# Nanobody mutations against an archaeal DUF192 domain-containing protein

Target: MALNNFTYTDERNKKRAIKVKRVSVFSTGLMFKRNSSPLLFDMGEYRTFSIHSLFCPRFKALWLDTEKKVVKIIDVKPWKLNLRGEGRYLLEIPLK

Starting nanobody, numbered sequentially along the chain: QVQLVESGGGLVQAGGSLRLSCAASGSTFIFLIMGWYRQAPGKQRDFLAVIASNGGTHYADSVKGRFTISRDNAKNTAYLQMNSLKVEDTAVYYCAAILSRTDFDQYWGQGTQVTVSS

Structure prediction before any mutation:
Amino acid sequence: MALNNFTYTDERNKKRAIKVKRVSVFSTGLMFKRNSSPLLFDMGEYRTFSIHSLFCPRFKALWLDTEKKVVKIIDVKPWKLNLRGEGRYLLEIPLK
Amino acid sequence: QVQLVESGGGLVQAGGSLRLSCAASGSTFIFLIMGWYRQAPGKQRDFLAVIASNGGTHYADSVKGRFTISRDNAKNTAYLQMNSLKVEDTAVYYCAAILSRTDFDQYWGQGTQVTVSS
């Protein structure tokens, strides 16, 4: 259960650092979790994709480009489908 | 290829019941999530219920207490028991199955018509 430092450029063009758990793109992510660390998905390439929040808590979703700059942010409520964005990385930050 | 096939739709009088089934074919996977959605003419597709492979469920407020989702993992099949049906429940009912967090692991059926007459 290792956390990694991850540095990215936020939507205000500021450098941010956050401790994340790196997970496979096939991971269930935040599903069934109560107090998860932030999760980082690496899609391997820049692409358009959708996510869902079934069985997830509320979280902030950040799509990041290959330069690790935020290109889209959404505040995701539980039980949603078809939340679309573009990026290479997806950062999911649980919200309280 | 993976296909989801809904069955059990049809015409039913208000107050009646129907049981929908959704069978997965072409796959040996047990889907992490199976669920039911519906779409009435001119409306957006609405969430109804989902069930995870561990048995966890979640329902839309509009159907709580009337609809029950279940699944049989050995048959890779989900069911929707619909009781106390109302004319407002008239719609095409769609099954969905999901392996992970992204849409490239998401599957949809063609839909089955449910018509509730007064």

All structures and outcomes described here were predicted by computation, not measured in experiments.

## CDR1 and CDR2

Round 1 changed L to T at position 32, in CDR1. Predicted affinity stayed about level with that of the starting design. Leucine had rested against target T28 and M31, whereas the shorter, more polar threonine reached only M31, which suggested that the contact with T28 mattered little. The starting sequence remained the working design.

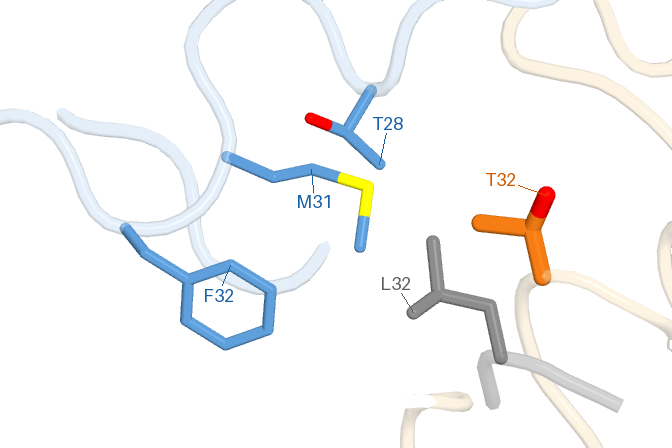
The mutation L to T at position 32 is shown with target T28, M31 and F32, with the old side chain in gray, the new one in orange and target residues in blue. Dashes in these pictures mark polar contacts in a single prediction; the text follows the consensus of the predictions, so the two can differ.

Round 2 changed G to S at position 56, in CDR2. The modelled interface was likely better than that of the working design. Glycine had only grazed target F55, while serine packed against it. A small side chain may have filled spare room beside the aromatic ring without crowding it. S56 was carried forward.

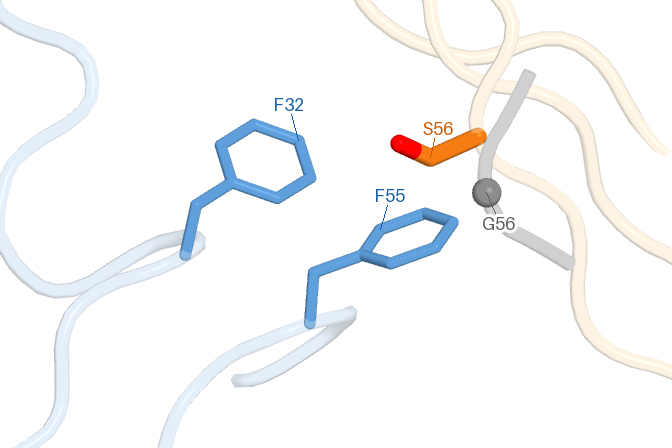
G to S at position 56 is shown with target F32 and F55.

## CDR3 and the target strand

Round 3 combined S to G at position 100 with F to Y at position 104, both in CDR3. Predicted binding was far better than that of the working design. Serine had made only marginal contact with target H52, whereas glycine formed a backbone hydrogen bond to it. Phenylalanine had lain on target R47 and F49, but tyrosine settled over target S50, I51 and H52 and hydrogen-bonded to N82, including its backbone. Binder T102 and D103 also gained packing, on target I51 and F49 respectively.

The tyrosine hydroxyl plausibly anchored the ring in its new site, although this round could not divide the credit between the mutations. Both entered the working design.

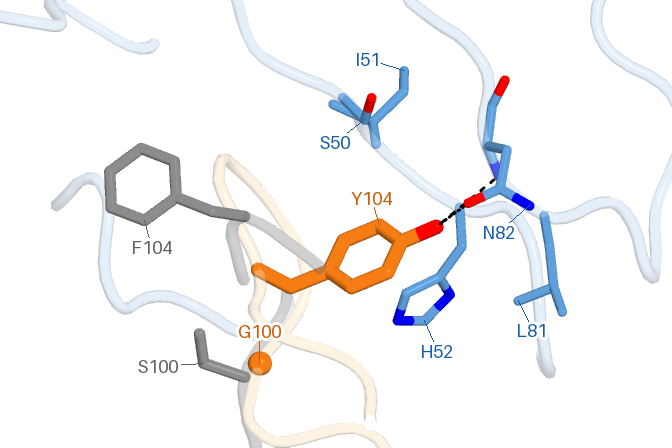
S to G at position 100 and F to Y at position 104 are shown with target S50, I51, H52, L81 and N82, with the old binder laid onto the new pose.

Round 4 combined T to S at position 102 with Y to F at position 104. The prediction placed this variant far below the working design. Threonine had packed on target F41 and I51 and hydrogen-bonded to the backbone of V25, while serine merely brushed target S50. Phenylalanine moved back to target F49, without the bonds to N82. Binder D103 gained a hydrogen bond to target S50 but lost its salt bridge with target R47, and binder R101 lost packing on target M31 and H52. Removing a methyl group and a hydroxyl together seemed to unsettle the loop, and the pair was discarded.

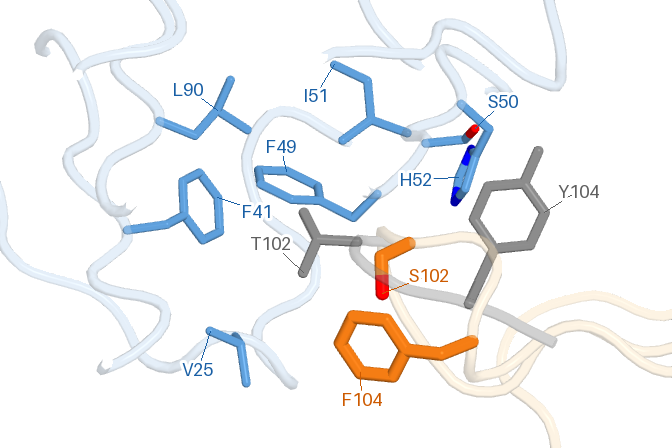
T to S at position 102 and Y to F at position 104 are shown with target V25, F41, F49, S50, I51, H52 and L90.

## Around target F32 and H52

Round 5 changed N to R at position 54, in CDR2. Modelled binding persisted essentially unchanged. Arginine packed on target F32 as asparagine had, and its charge found no partner. Binder R101 gained contact with target C56, while binder S56 lost contact with target F32. The extra length and charge apparently offered no net benefit, and N54 was retained.

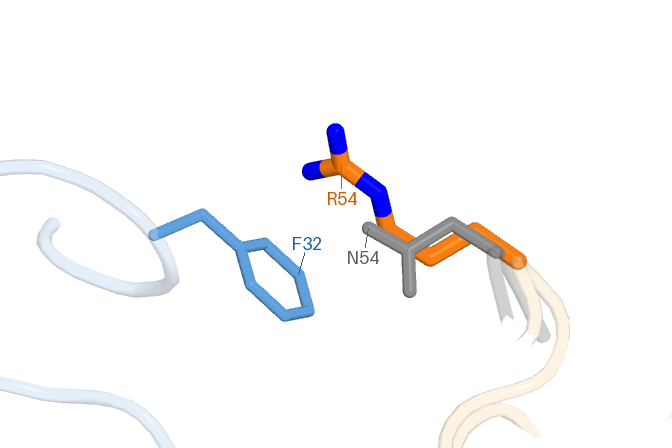
N to R at position 54 is shown with target F32.

Round 6 changed G to Q at position 100. This probably left the nanobody binding about as tightly as the working design. Glycine's backbone hydrogen bond to target H52 gave way to packing of glutamine on target F26, and binder I98 and R101 gained contacts with target H52 and C56 respectively. The gains may have offset the loss, implying that the loop did not strictly need glycine here. G100 stayed in place.

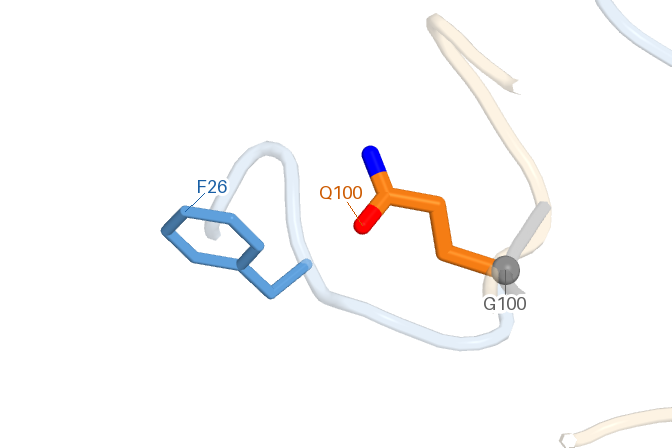
G to Q at position 100 is shown with target F26.

## The hydrophobic patch at target F55

Round 7 changed A to Y at position 52, in CDR2. Predicted affinity diminished sharply relative to the working design. Alanine had nestled against target F32 and F55, but the tyrosine variant could not be placed reliably on the target, so its contacts could not be interpreted. One possibility was that the space beside these rings suited a methyl group and could not take another ring. The mutation was dropped.

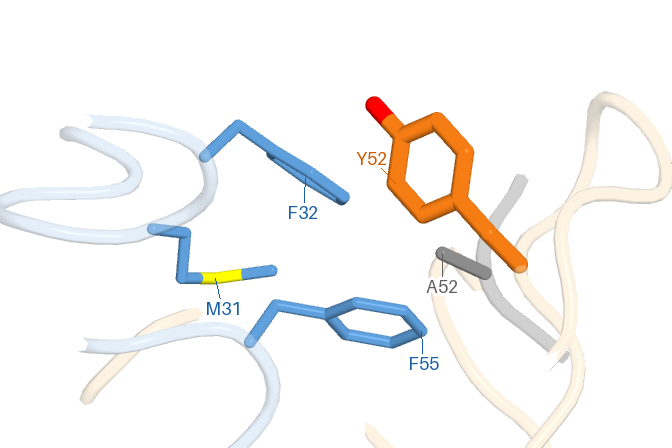
A to Y at position 52 is shown with target M31, F32 and F55.

Round 8 changed I to L at position 33, in CDR1. The modelled interface was likely worse than that of the working design. Isoleucine had touched target M31, L54 and F55. Leucine kept L54 and F55 but lost M31, while binder H58 gained contact with F55. Because the two residues are similar in size and hydrophobicity, the difference presumably lay in how their branching fitted the patch. I33 was kept.

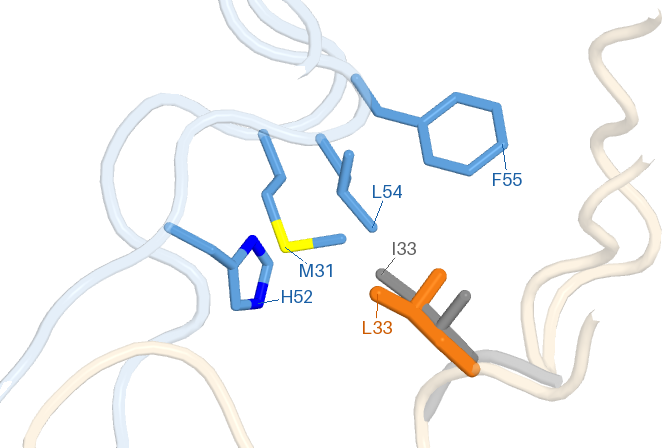
I to L at position 33 is shown with target M31, H52, L54 and F55.

## CDR2 together with CDR3

Round 9 combined N to K at position 54 with T to P at position 102. Predicted binding was far worse than that of the working design. Lysine made no lasting contact with the target, and neither it nor binder S56 packed on target F32 any longer. Proline exchanged threonine's hydrogen bond and its contact with target I51 for broad hydrophobic packing on target V25, F41, M43, F49 and L90. Binder R101 gained a hydrogen bond to the backbone of target T28 but lost its backbone pairing with target H52.

Proline's rigid ring may have distorted the loop, or lysine may have loosened CDR2 from the target. The two effects could not be separated, and neither mutation was kept.

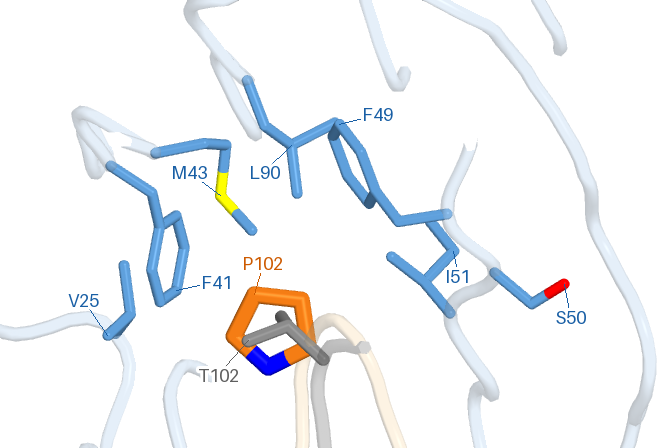
T to P at position 102 is shown with target V25, F41, M43, F49, S50, I51 and L90.

## CDR2 against the aromatic target loops

Round 10 changed A to V at position 52. The prediction put the variant well below the working design. Valine still met target F55, but binder positions 52, 54 and 56 all lost target F32, and binder L32 lost target T28. New contacts of binder Y37 with target L81 and binder R101 with target G29 did not compensate. As with tyrosine, excess bulk was a plausible cause, and the mutation was discarded.

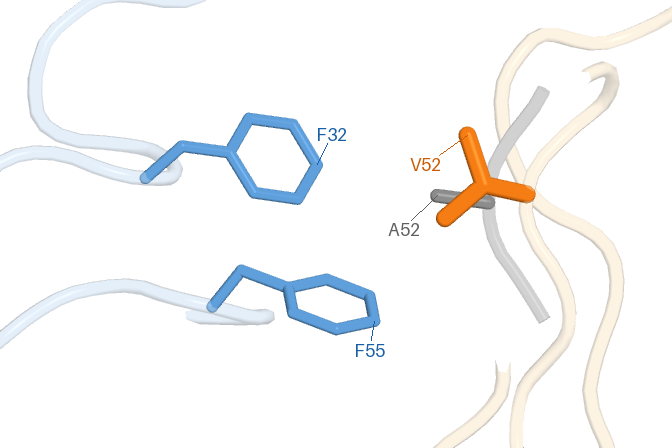
A to V at position 52 is shown with target F32 and F55.

Round 11 combined I to T at position 51 with A to I at position 52. Modelled binding deteriorated greatly. Binder I51 had only grazed target F55, and threonine made no consistent contact. The new I52 touched target F32 and F55, as alanine had, but the nanobody shifted on the target. Binder framework residues Y37 and F47 gained target L81 and W79 respectively, while in CDR1, L32 lost target T28 and M31, and I33 lost target L54. This was consistent with crowding at position 52, although the threonine may also have contributed. The working design was unchanged.

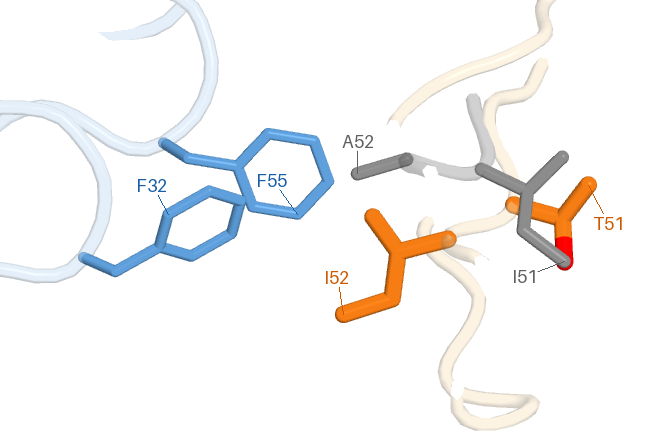
I to T at position 51 and A to I at position 52 are shown with target F32 and F55.

Round 12 changed H to L at position 58, in CDR2. This probably left the nanobody binding far less tightly than the working design. Histidine had lain against target W79, whereas the leucine variant yielded no dependable model of the complex. A flat, polar ring may have suited the tryptophan better than a branched aliphatic group, though no new contacts were available to support this. H58 was retained.

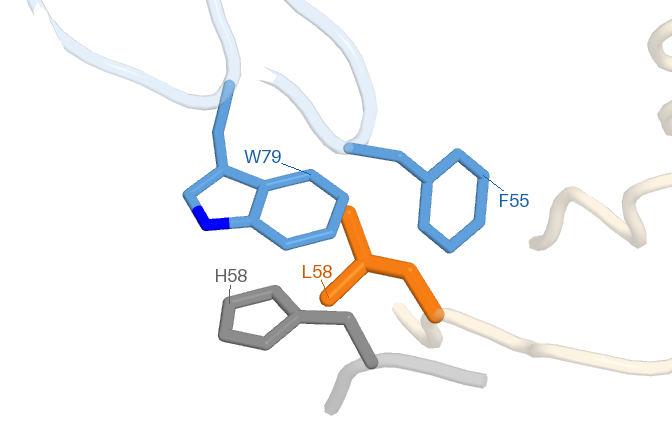
H to L at position 58 is shown with target F55 and W79.

## CDR1 together with CDR3

Round 13 combined I to L at position 33 with Y to M at position 104. Predicted affinity fell far below that of the working design. Leucine this time kept the same target partners as isoleucine. Methionine left the tyrosine's site at target S50, I51, H52 and N82 and lay instead on target V25, M43 and R47. Binder T102 lost its hydrogen bond to target V25, and binder N54 and S56 lost target F32, despite some new packing elsewhere.

Leucine alone had cost less in round 8, so removing the tyrosine probably added to the decline. Like phenylalanine, methionine lacked a hydroxyl with which to hold target N82. Both mutations were dropped.

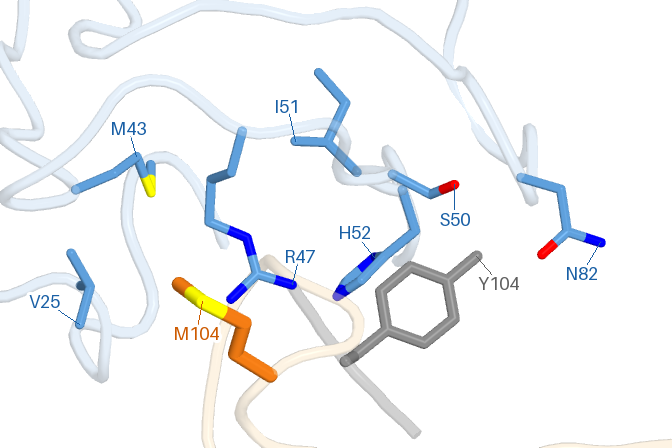
Y to M at position 104 is shown with target V25, M43, R47, S50, I51, H52 and N82.

## Target W79 and the surface around F41

Round 14 changed H to Y at position 58. The modelled interface was likely worse than that of the working design. Both rings packed on target W79, so the contacts did not explain the difference. The decline was smaller than with leucine, hinting that a larger aromatic ring was only a partial substitute for histidine. The mutation was not kept.

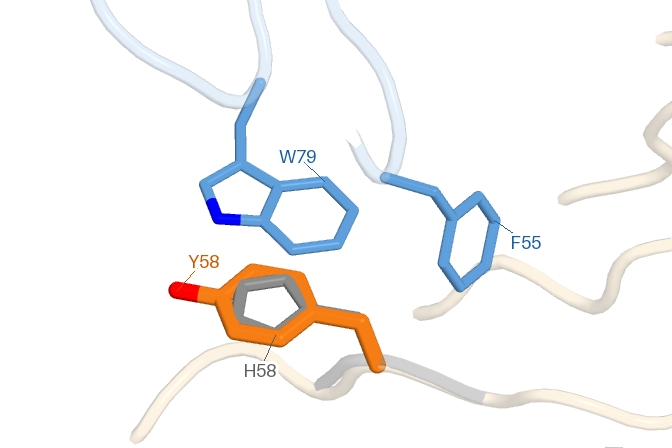
H to Y at position 58 is shown with target F55 and W79.

Round 15 changed T to V at position 102. Predicted binding was better than that of the working design. Valine gave up the hydrogen bond to the backbone of target V25, kept target F41 and I51, and added M43, F49 and L90. Binder R101 also gained a hydrogen bond to the backbone of target T28.

Valine has nearly the shape of threonine, with a methyl group replacing the hydroxyl, and these hydrophobic surroundings apparently favored the exchange. Proline had reached a similar surface in round 9, but with a constrained backbone and a second mutation. V102 joined the working design.

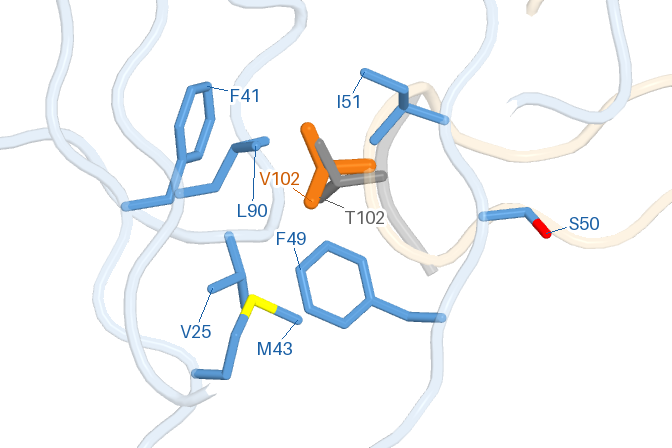
T to V at position 102 is shown with target V25, F41, M43, F49, S50, I51 and L90.

Round 16 changed H to I at position 58. The prediction placed this variant far below the working design. In that design, histidine both packed on target W79 and hydrogen-bonded to it. Isoleucine touched target W79 and F55 but could not form the bond. Binder R101 also lost packing on target T28, and binder Q106 lost a hydrogen bond to target N82. As with leucine, hydrophobicity seemed a poor substitute for a small polar ring, and H58 was kept.

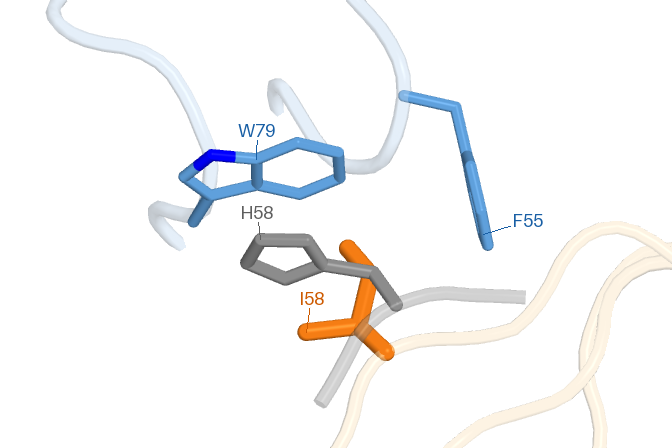
H to I at position 58 is shown with target F55 and W79.

## What the predictions favor at this interface

The best design was the working design from round 15. It carried G to S at position 56, S to G at position 100, T to V at position 102 and F to Y at position 104. Its interface was modelled with confidence, and it was predicted to bind far better than the starting nanobody.

Final sequence: QVQLVESGGGLVQAGGSLRLSCAASGSTFIFLIMGWYRQAPGKQRDFLAVIASNGSTHYADSVKGRFTISRDNAKNTAYLQMNSLKVEDTAVYYCAAILGRVDYDQYWGQGTQVTVSS

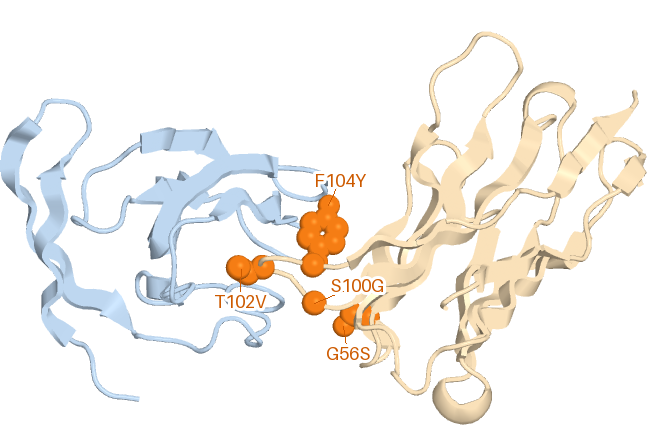
The whole final complex is shown with the target in pale blue, the binder in pale orange and the side chains that differ from the start as orange spheres.

In CDR3, the predictions favored a compact, branched hydrophobic residue, V102, against target F41, M43, F49, I51 and L90. They also favored Y104, whose ring covered target S50 to H52 and whose hydroxyl could engage target N82. Binder R101 and D103 formed salt bridges with target E92 and R47 and paired with the backbones of target H52 and S50, respectively, although neither was mutated to test its importance.

In CDR1 and CDR2, the predictions favored I33 on target M31, L54 and F55, the small A52 and S56 beside target F32 and F55, and H58 against target W79. Binder positions 32, 54 and 100 tolerated threonine, arginine and glutamine, respectively, without gain.

The predictions argued against larger side chains at binder position 52, leucine at 33, and replacement of H58, especially with an aliphatic residue. Variants that removed Y104, placed serine or proline at 102, lysine at 54 or threonine at 51 also fared poorly, but each of these mutations was tested only alongside another.